A tyrosine on a loop of the target, a bacterial DUF1801 domain-containing protein, is the landmark of the site addressed by this nanobody.

Target sequence: MTSDPGTVDEYIAAAPQHARTILQEIRQVVRAAAPDAEEVISYKMPTLKQHGVLIHYGAFKHHIGVFPPVAGDATLERALEPYAGPKGNLRFPMDRPIPLSLVRRIVKLRLEQNIARASEKSSRSKRKTSGRGIL

Starting nanobody: QVQLVETGGGLVQPGGSLKLSCAASGSNIRIIIAGWYRQAPGKQRELVATMISDGTTMSEDSVKGRFTISRDNAKNTVYLQMNSLKPEDTAVYYCNALILTSTAYEYWGQGTQVTVSS

Co-folded model of the target and the binder:
Amino acid sequence: MTSDPGTVDEYIAAAPQHARTILQEIRQVVRAAAPDAEEVISYKMPTLKQHGVLIHYGAFKHHIGVFPPVAGDATLERALEPYAGPKGNLRFPMDRPIPLSLVRRIVKLRLEQNIARASEKSSRSKRKTSGRGIL
Amino acid sequence: QVQLVETGGGLVQPGGSLKLSCAASGSNIRIIIAGWYRQAPGKQRELVATMISDGTTMSEDSVKGRFTISRDNAKNTVYLQMNSLKPEDTAVYYCNALILTSTAYEYWGQGTQVTVSS
């Protein structure tokens, strides 16, 4: 074994057969939810980034792991409670349907949070450099 | 403000050992994923080892059996124990982590030099 996958295509191709279809479905959903996001491998897992990390997902022995834990939306957090593993990391068992609608909601929430943070930082920076041009 | 600070780098002879530390500063933080990356001169940065908050670890094949990632949750510190060091392990080692406060963000340390030379 000489190297790990450098692309999501390579990651999925190297995955166990039963996980490949599941990973392809998740990939389609997350890319559709954030069509401008960069797709990379990070922490040895498929990752989407747009203004920061949106989602890491990967195949483990019996489940798909999804990171980070969701924060800032009580309704989504409640819907995800059945899938919260130790320390709040999400585990979606592969022996039953993956809740793809929840995965989509995770990505959309994270994108909104990342955009809001990036916009807030930009506005603060511009405000510090603005002078009194009207008087 | 969350900061990652690496310590423990230095000069060591081939076959020697070093233990790197990465301390995460800040209040009410939780490390979700941590990793050690390295970059040798003229090479791309590569992942060396990673640890998920449930204790799961993954490491690059070239360091398996020689490097061990661990953590001390009470100190918000991640470690890389490096044994049987070789000249090809010479690089700047970077701590990287996905850290949850109110939301989750990725942070990088500034790096610590490891030099393996006789």

Residues are numbered sequentially along each chain, not by an antibody scheme. At the start, that tyrosine, Tyr43, meets the binder's Ile33 (CDR1), Leu47 (framework), Thr50 (CDR2), and Asn96 and Leu98 (CDR3). All structures and effects on binding here are computed predictions, not measurements.

What does T50V/S59H, in CDR2, do to the starting design?

Result: The modelled interface improves, and this mutant becomes the running best. Binder Val50 rests against target Tyr43 as threonine did, with a methyl replacing the hydroxyl, which may suit the aromatic ring better. Binder His59 only grazes target Lys44, where serine made a backbone hydrogen bond, and binder Leu47 loses contact with the tyrosine. This pair alone cannot show which substitution helps.

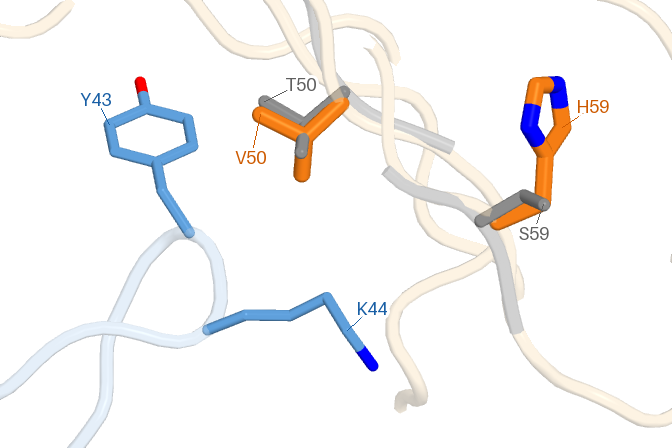
T50V/S59H beside target Tyr43 and Lys44, with old side chains gray, new ones orange and target residues blue. Here and below, any dashes link polar atoms that lie close in one sampled model; a bond that most other predictions lack is treated as absent in the text.

How does I33D/Y105L fare against the running best?

Result: It comes out far behind in the prediction, with no reliable placement on the target. Binder Ile33 had lain against target Tyr43 and Phe67, and binder Tyr105 against target Arg117. Burying a carboxylate beside aromatic rings is plausibly costly, though either substitution could be responsible on this evidence.

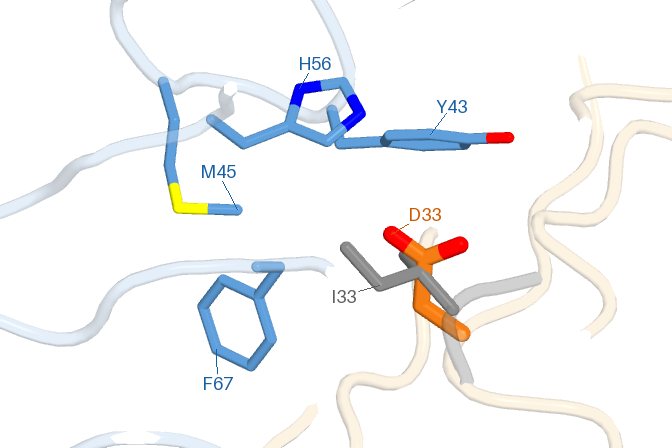
I33D laid onto the earlier pose, with target Tyr43, Met45, His56 and Phe67.

What happens with I32W/L98V?

Result: This is a much poorer predicted binder, and its pose is uncertain. In the running best, binder Ile32 touches target Pro69, while binder Leu98 touches target Pro68 and makes a backbone hydrogen bond to target Tyr43. Tryptophan may be too bulky for this proline surface, or valine too short to reach it.

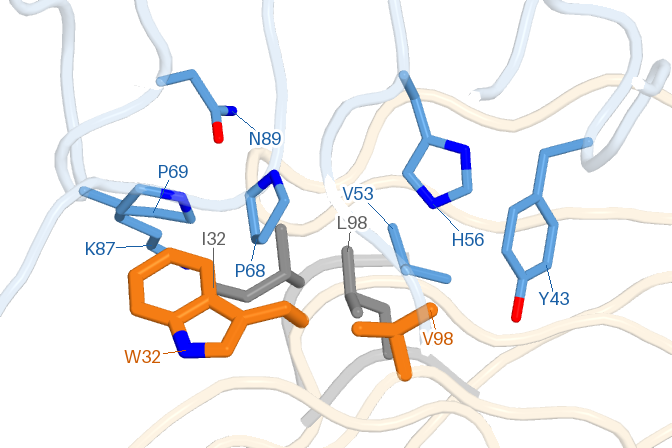
I32W/L98V among target Tyr43, Pro68, Pro69 and their neighbours.

Does D54S, alone in CDR2, help or hurt?

Result: It is expected to hurt badly. Binder Asp54 had formed a salt bridge with target Arg91, and the serine mutant finds no dependable pose. Something about aspartate, perhaps its charge, appears to matter here.

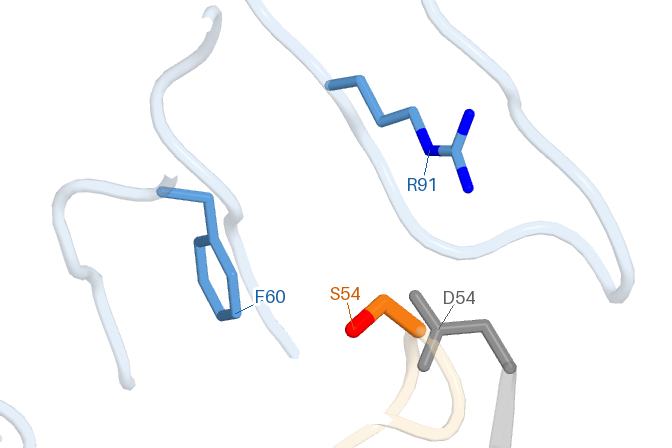
D54S laid onto the earlier pose, with target Phe60 and Arg91.

Where does I32D/Y107E leave the design?

Result: The modelled interface deteriorates. Binder Asp32 keeps the contact with target Pro69 and adds Pro68, while binder Glu107 gives up tyrosine's faint touch on target Arg117. Elsewhere, binder Leu100 reaches target Pro69, but hydrogen bonds to target Asn89 and Arg110 disappear, as does packing on target Val53. A charge beside nonpolar prolines may unsettle the fit, but the two substitutions are not separated.

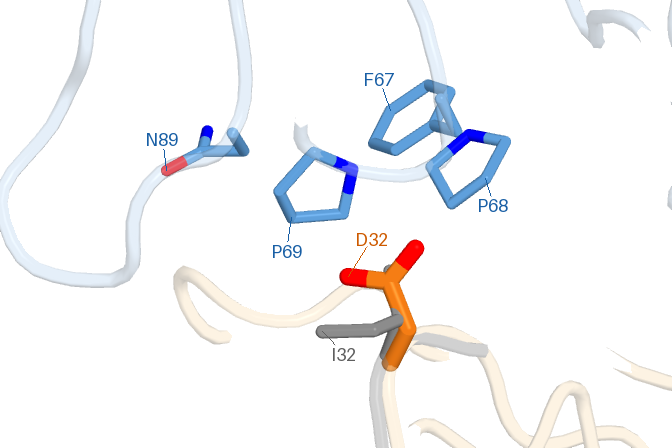
I32D near target Phe67, Pro68, Pro69 and Asn89.

What is the effect of I33L/S53T?

Result: The mutant comes out behind in the prediction. Binder Leu33 retains target Tyr43 and Phe67 and also reaches Met45 and His56. Binder Ser53 had packed against target Lys87 and hydrogen-bonded to target Asn89, whereas threonine hardly meets either. Its extra methyl may disturb that polar contact, and the wider packing of leucine does not rescue the pair.

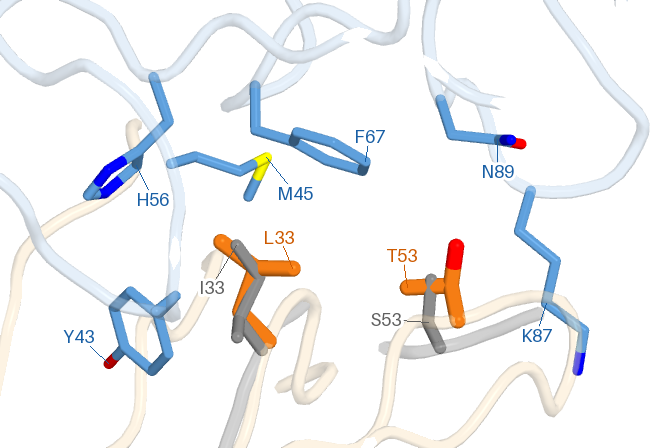
I33L/S53T with target Tyr43, Met45, His56, Phe67, Lys87 and Asn89.

How does Y105L, in CDR3, do by itself?

Result: It gives a better predicted binder and is carried forward. Binder Leu105 leans on target Arg117 just as tyrosine did, so the contacts do not explain the gain, although leucine may fit arginine's aliphatic stem more comfortably. The outcome also points to I33D as the damaging half of I33D/Y105L.

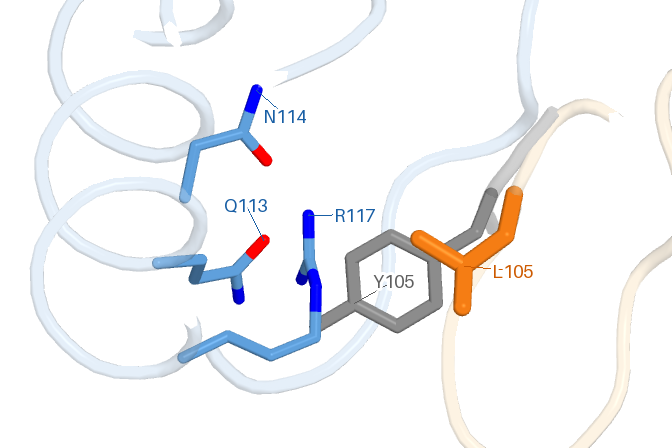
Y105L beside target Gln113, Asn114 and Arg117.

What follows from S53N/N96V?

Result: The mutant comes out ahead in the prediction and becomes the running best. Binder Asn53 preserves the packing on target Lys87 and the hydrogen bond to target Asn89. Binder Val96 stays against target Tyr43 but gives up asparagine's hydrogen bond to it, and binder Glu106 now makes one instead. The tyrosine may benefit from gaining a nonpolar neighbour while still having a polar partner, though neither substitution can claim the credit alone.

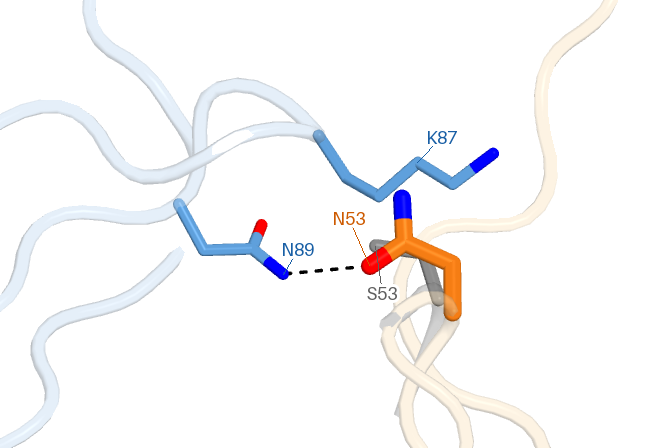
S53N with target Lys87 and Asn89.

How does V50E/L98M compare?

Result: The modelled interface deteriorates sharply, leaving no trustworthy pose. Both replaced binder residues had contacted target Tyr43, and binder Leu98 had also covered target Pro68. Glutamate would bring a charge against the ring, and methionine is more flexible than leucine; either might weaken the fit.

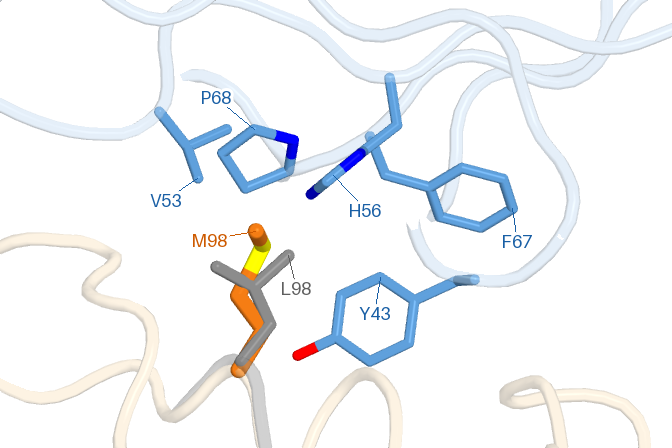
L98M laid onto the earlier pose, with target Tyr43, Val53, His56, Phe67 and Pro68.

What does an aromatic side chain do in D54Y?

Result: It makes a far poorer predicted binder. In this running best, binder Asp54 only brushes target Lys87 and Asn89. The new tyrosine settles against that lysine while binder Asn53 loses it, suggesting competition for the same surface. Both replacements of the aspartate fare badly, yet its salt bridge to target Arg91 is already absent here, so that bridge cannot be the whole explanation.

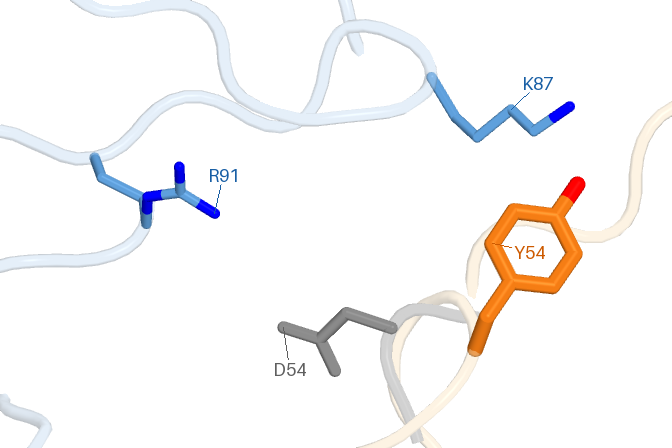
D54Y near target Lys87 and Arg91.

What comes of N53Q/A104L?

Result: The pair is expected to hurt greatly, and the nanobody cannot be placed with confidence. Binder Asn53 had engaged target Lys87 and Asn89, while binder Ala104 had sat against target Pro68 with a backbone hydrogen bond to target Arg110. Both new side chains are longer, and one or both may lack room.

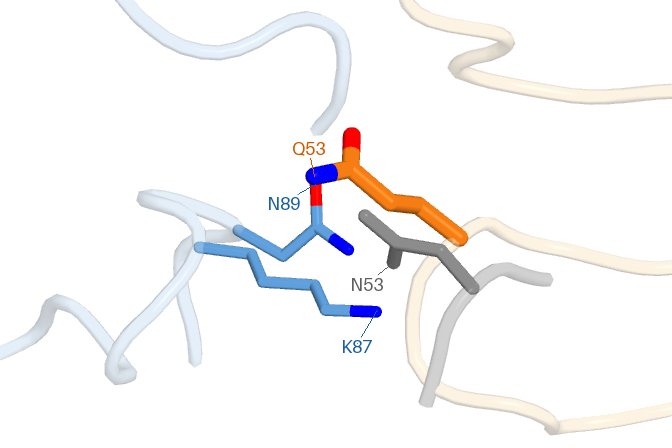
N53Q beside target Lys87 and Asn89.

Which way does I32T/T56A move the prediction?

Result: The mutant falls far behind. Binder Thr32 still meets target Pro69, and binder Ala56 loses only a marginal contact with target Phe60. Binder Ile33 gains target His56, while binder Asn53 comes away from target Lys87. These modest shifts do not readily explain so large a drop.

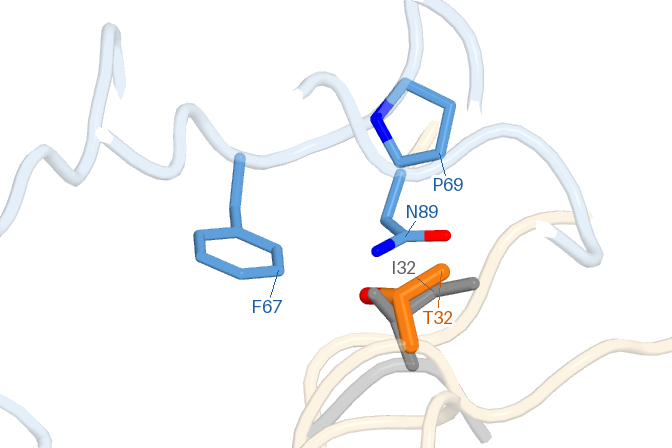
I32T with target Phe67, Pro69 and Asn89.

How does the interface respond to A104D/L105F?

Result: It deteriorates markedly in the model. Binder Asp104 forms a salt bridge with target Arg117, leucine's former partner, while binder Phe105 takes over alanine's partners, target Pro68 and Arg110. Binder Thr103 trades its hydrogen bond to target Arg110 for a backbone one to Arg117, and binder Leu98 adds packing on target Tyr43. CDR3 appears to have shifted, at a cost the new salt bridge does not repay.

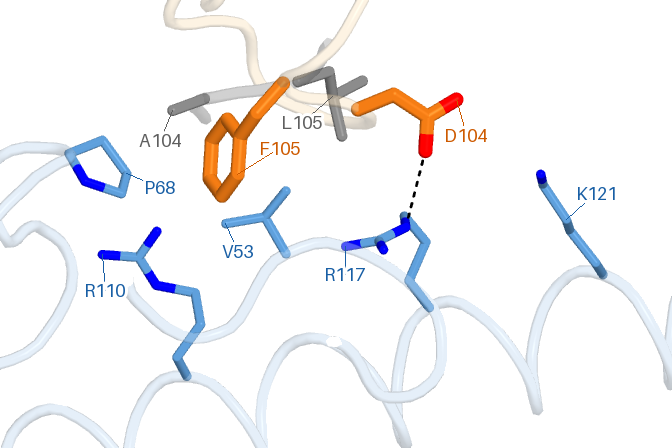
A104D/L105F with the old binder laid onto the new pose, near target Pro68, Arg110 and Arg117.

What happens when H59S restores the starting serine?

Result: The prediction is about level, and the running best keeps histidine. Either residue at binder position 59 merely skims target Lys44. This suggests that T50V supplied the gain in T50V/S59H, although the rest of the design has changed since.

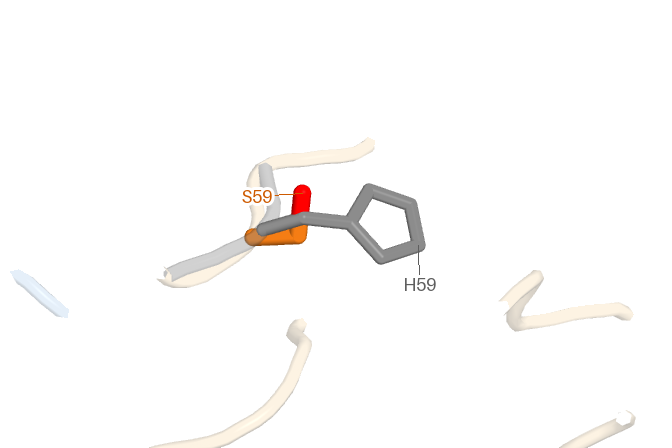
H59S, with no target residue close enough to be drawn.

What does I52G do in CDR2?

Result: It comes out far behind in the prediction, without a credible pose. Binder Ile52 had nestled against target Phe60 and Phe67. Glycine removes that hydrophobic side chain and loosens the backbone, and both effects probably contribute.

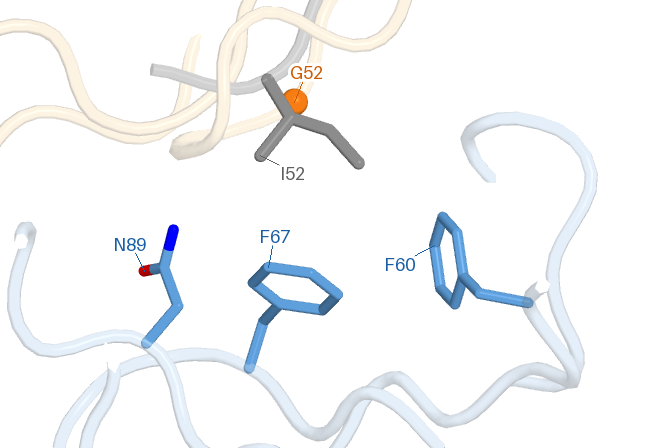
I52G laid onto the earlier pose, with target Phe60, Phe67 and Asn89.

The overall best design carries T50V/S53N/S59H/N96V/Y105L. It is a far better predicted binder than the start, with a confidently modelled interface.

Final nanobody: QVQLVETGGGLVQPGGSLKLSCAASGSNIRIIIAGWYRQAPGKQRELVAVMINDGTTMHEDSVKGRFTISRDNAKNTVYLQMNSLKPEDTAVYYCVALILTSTALEYWGQGTQVTVSS

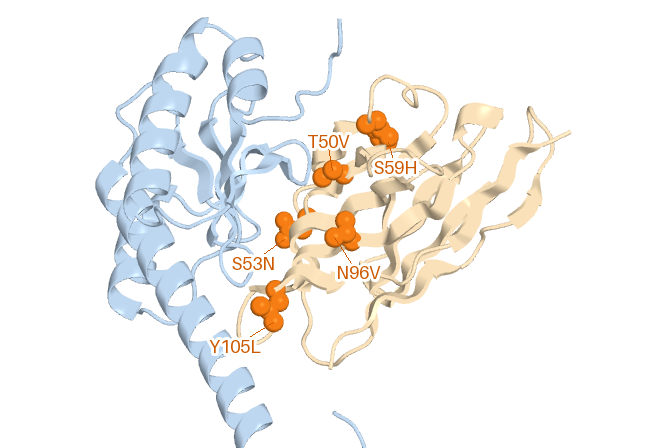
The whole final complex, with the target pale blue, the binder pale orange and side chains that differ from the start as orange spheres.

The predictions favor aliphatic side chains around target Tyr43, supplied by binder Ile33, Leu47, Val50 and Val96, with hydrogen bonds from binder Tyr37, Leu98 and Glu106. The last of these also pairs with target Lys49. Hydrophobic cover continues with binder Ile52 on the target's Phe60 and Phe67, binder Ile32, Leu98 and a small Ala104 on its Pro68–Pro69 stretch, and binder Leu105 on its Arg117. At the polar edge, they favor serine or asparagine at binder position 53 to hydrogen-bond with target Asn89, and aspartate at binder position 54, while position 59 accepts serine or histidine.

They argue against a negative charge at binder position 33, removing the side chain at 52, and serine or tyrosine at 54. On the weaker evidence of paired substitutions, they also discourage replacing binder Ile32 or Leu98, putting an acid at 50, and enlarging 104.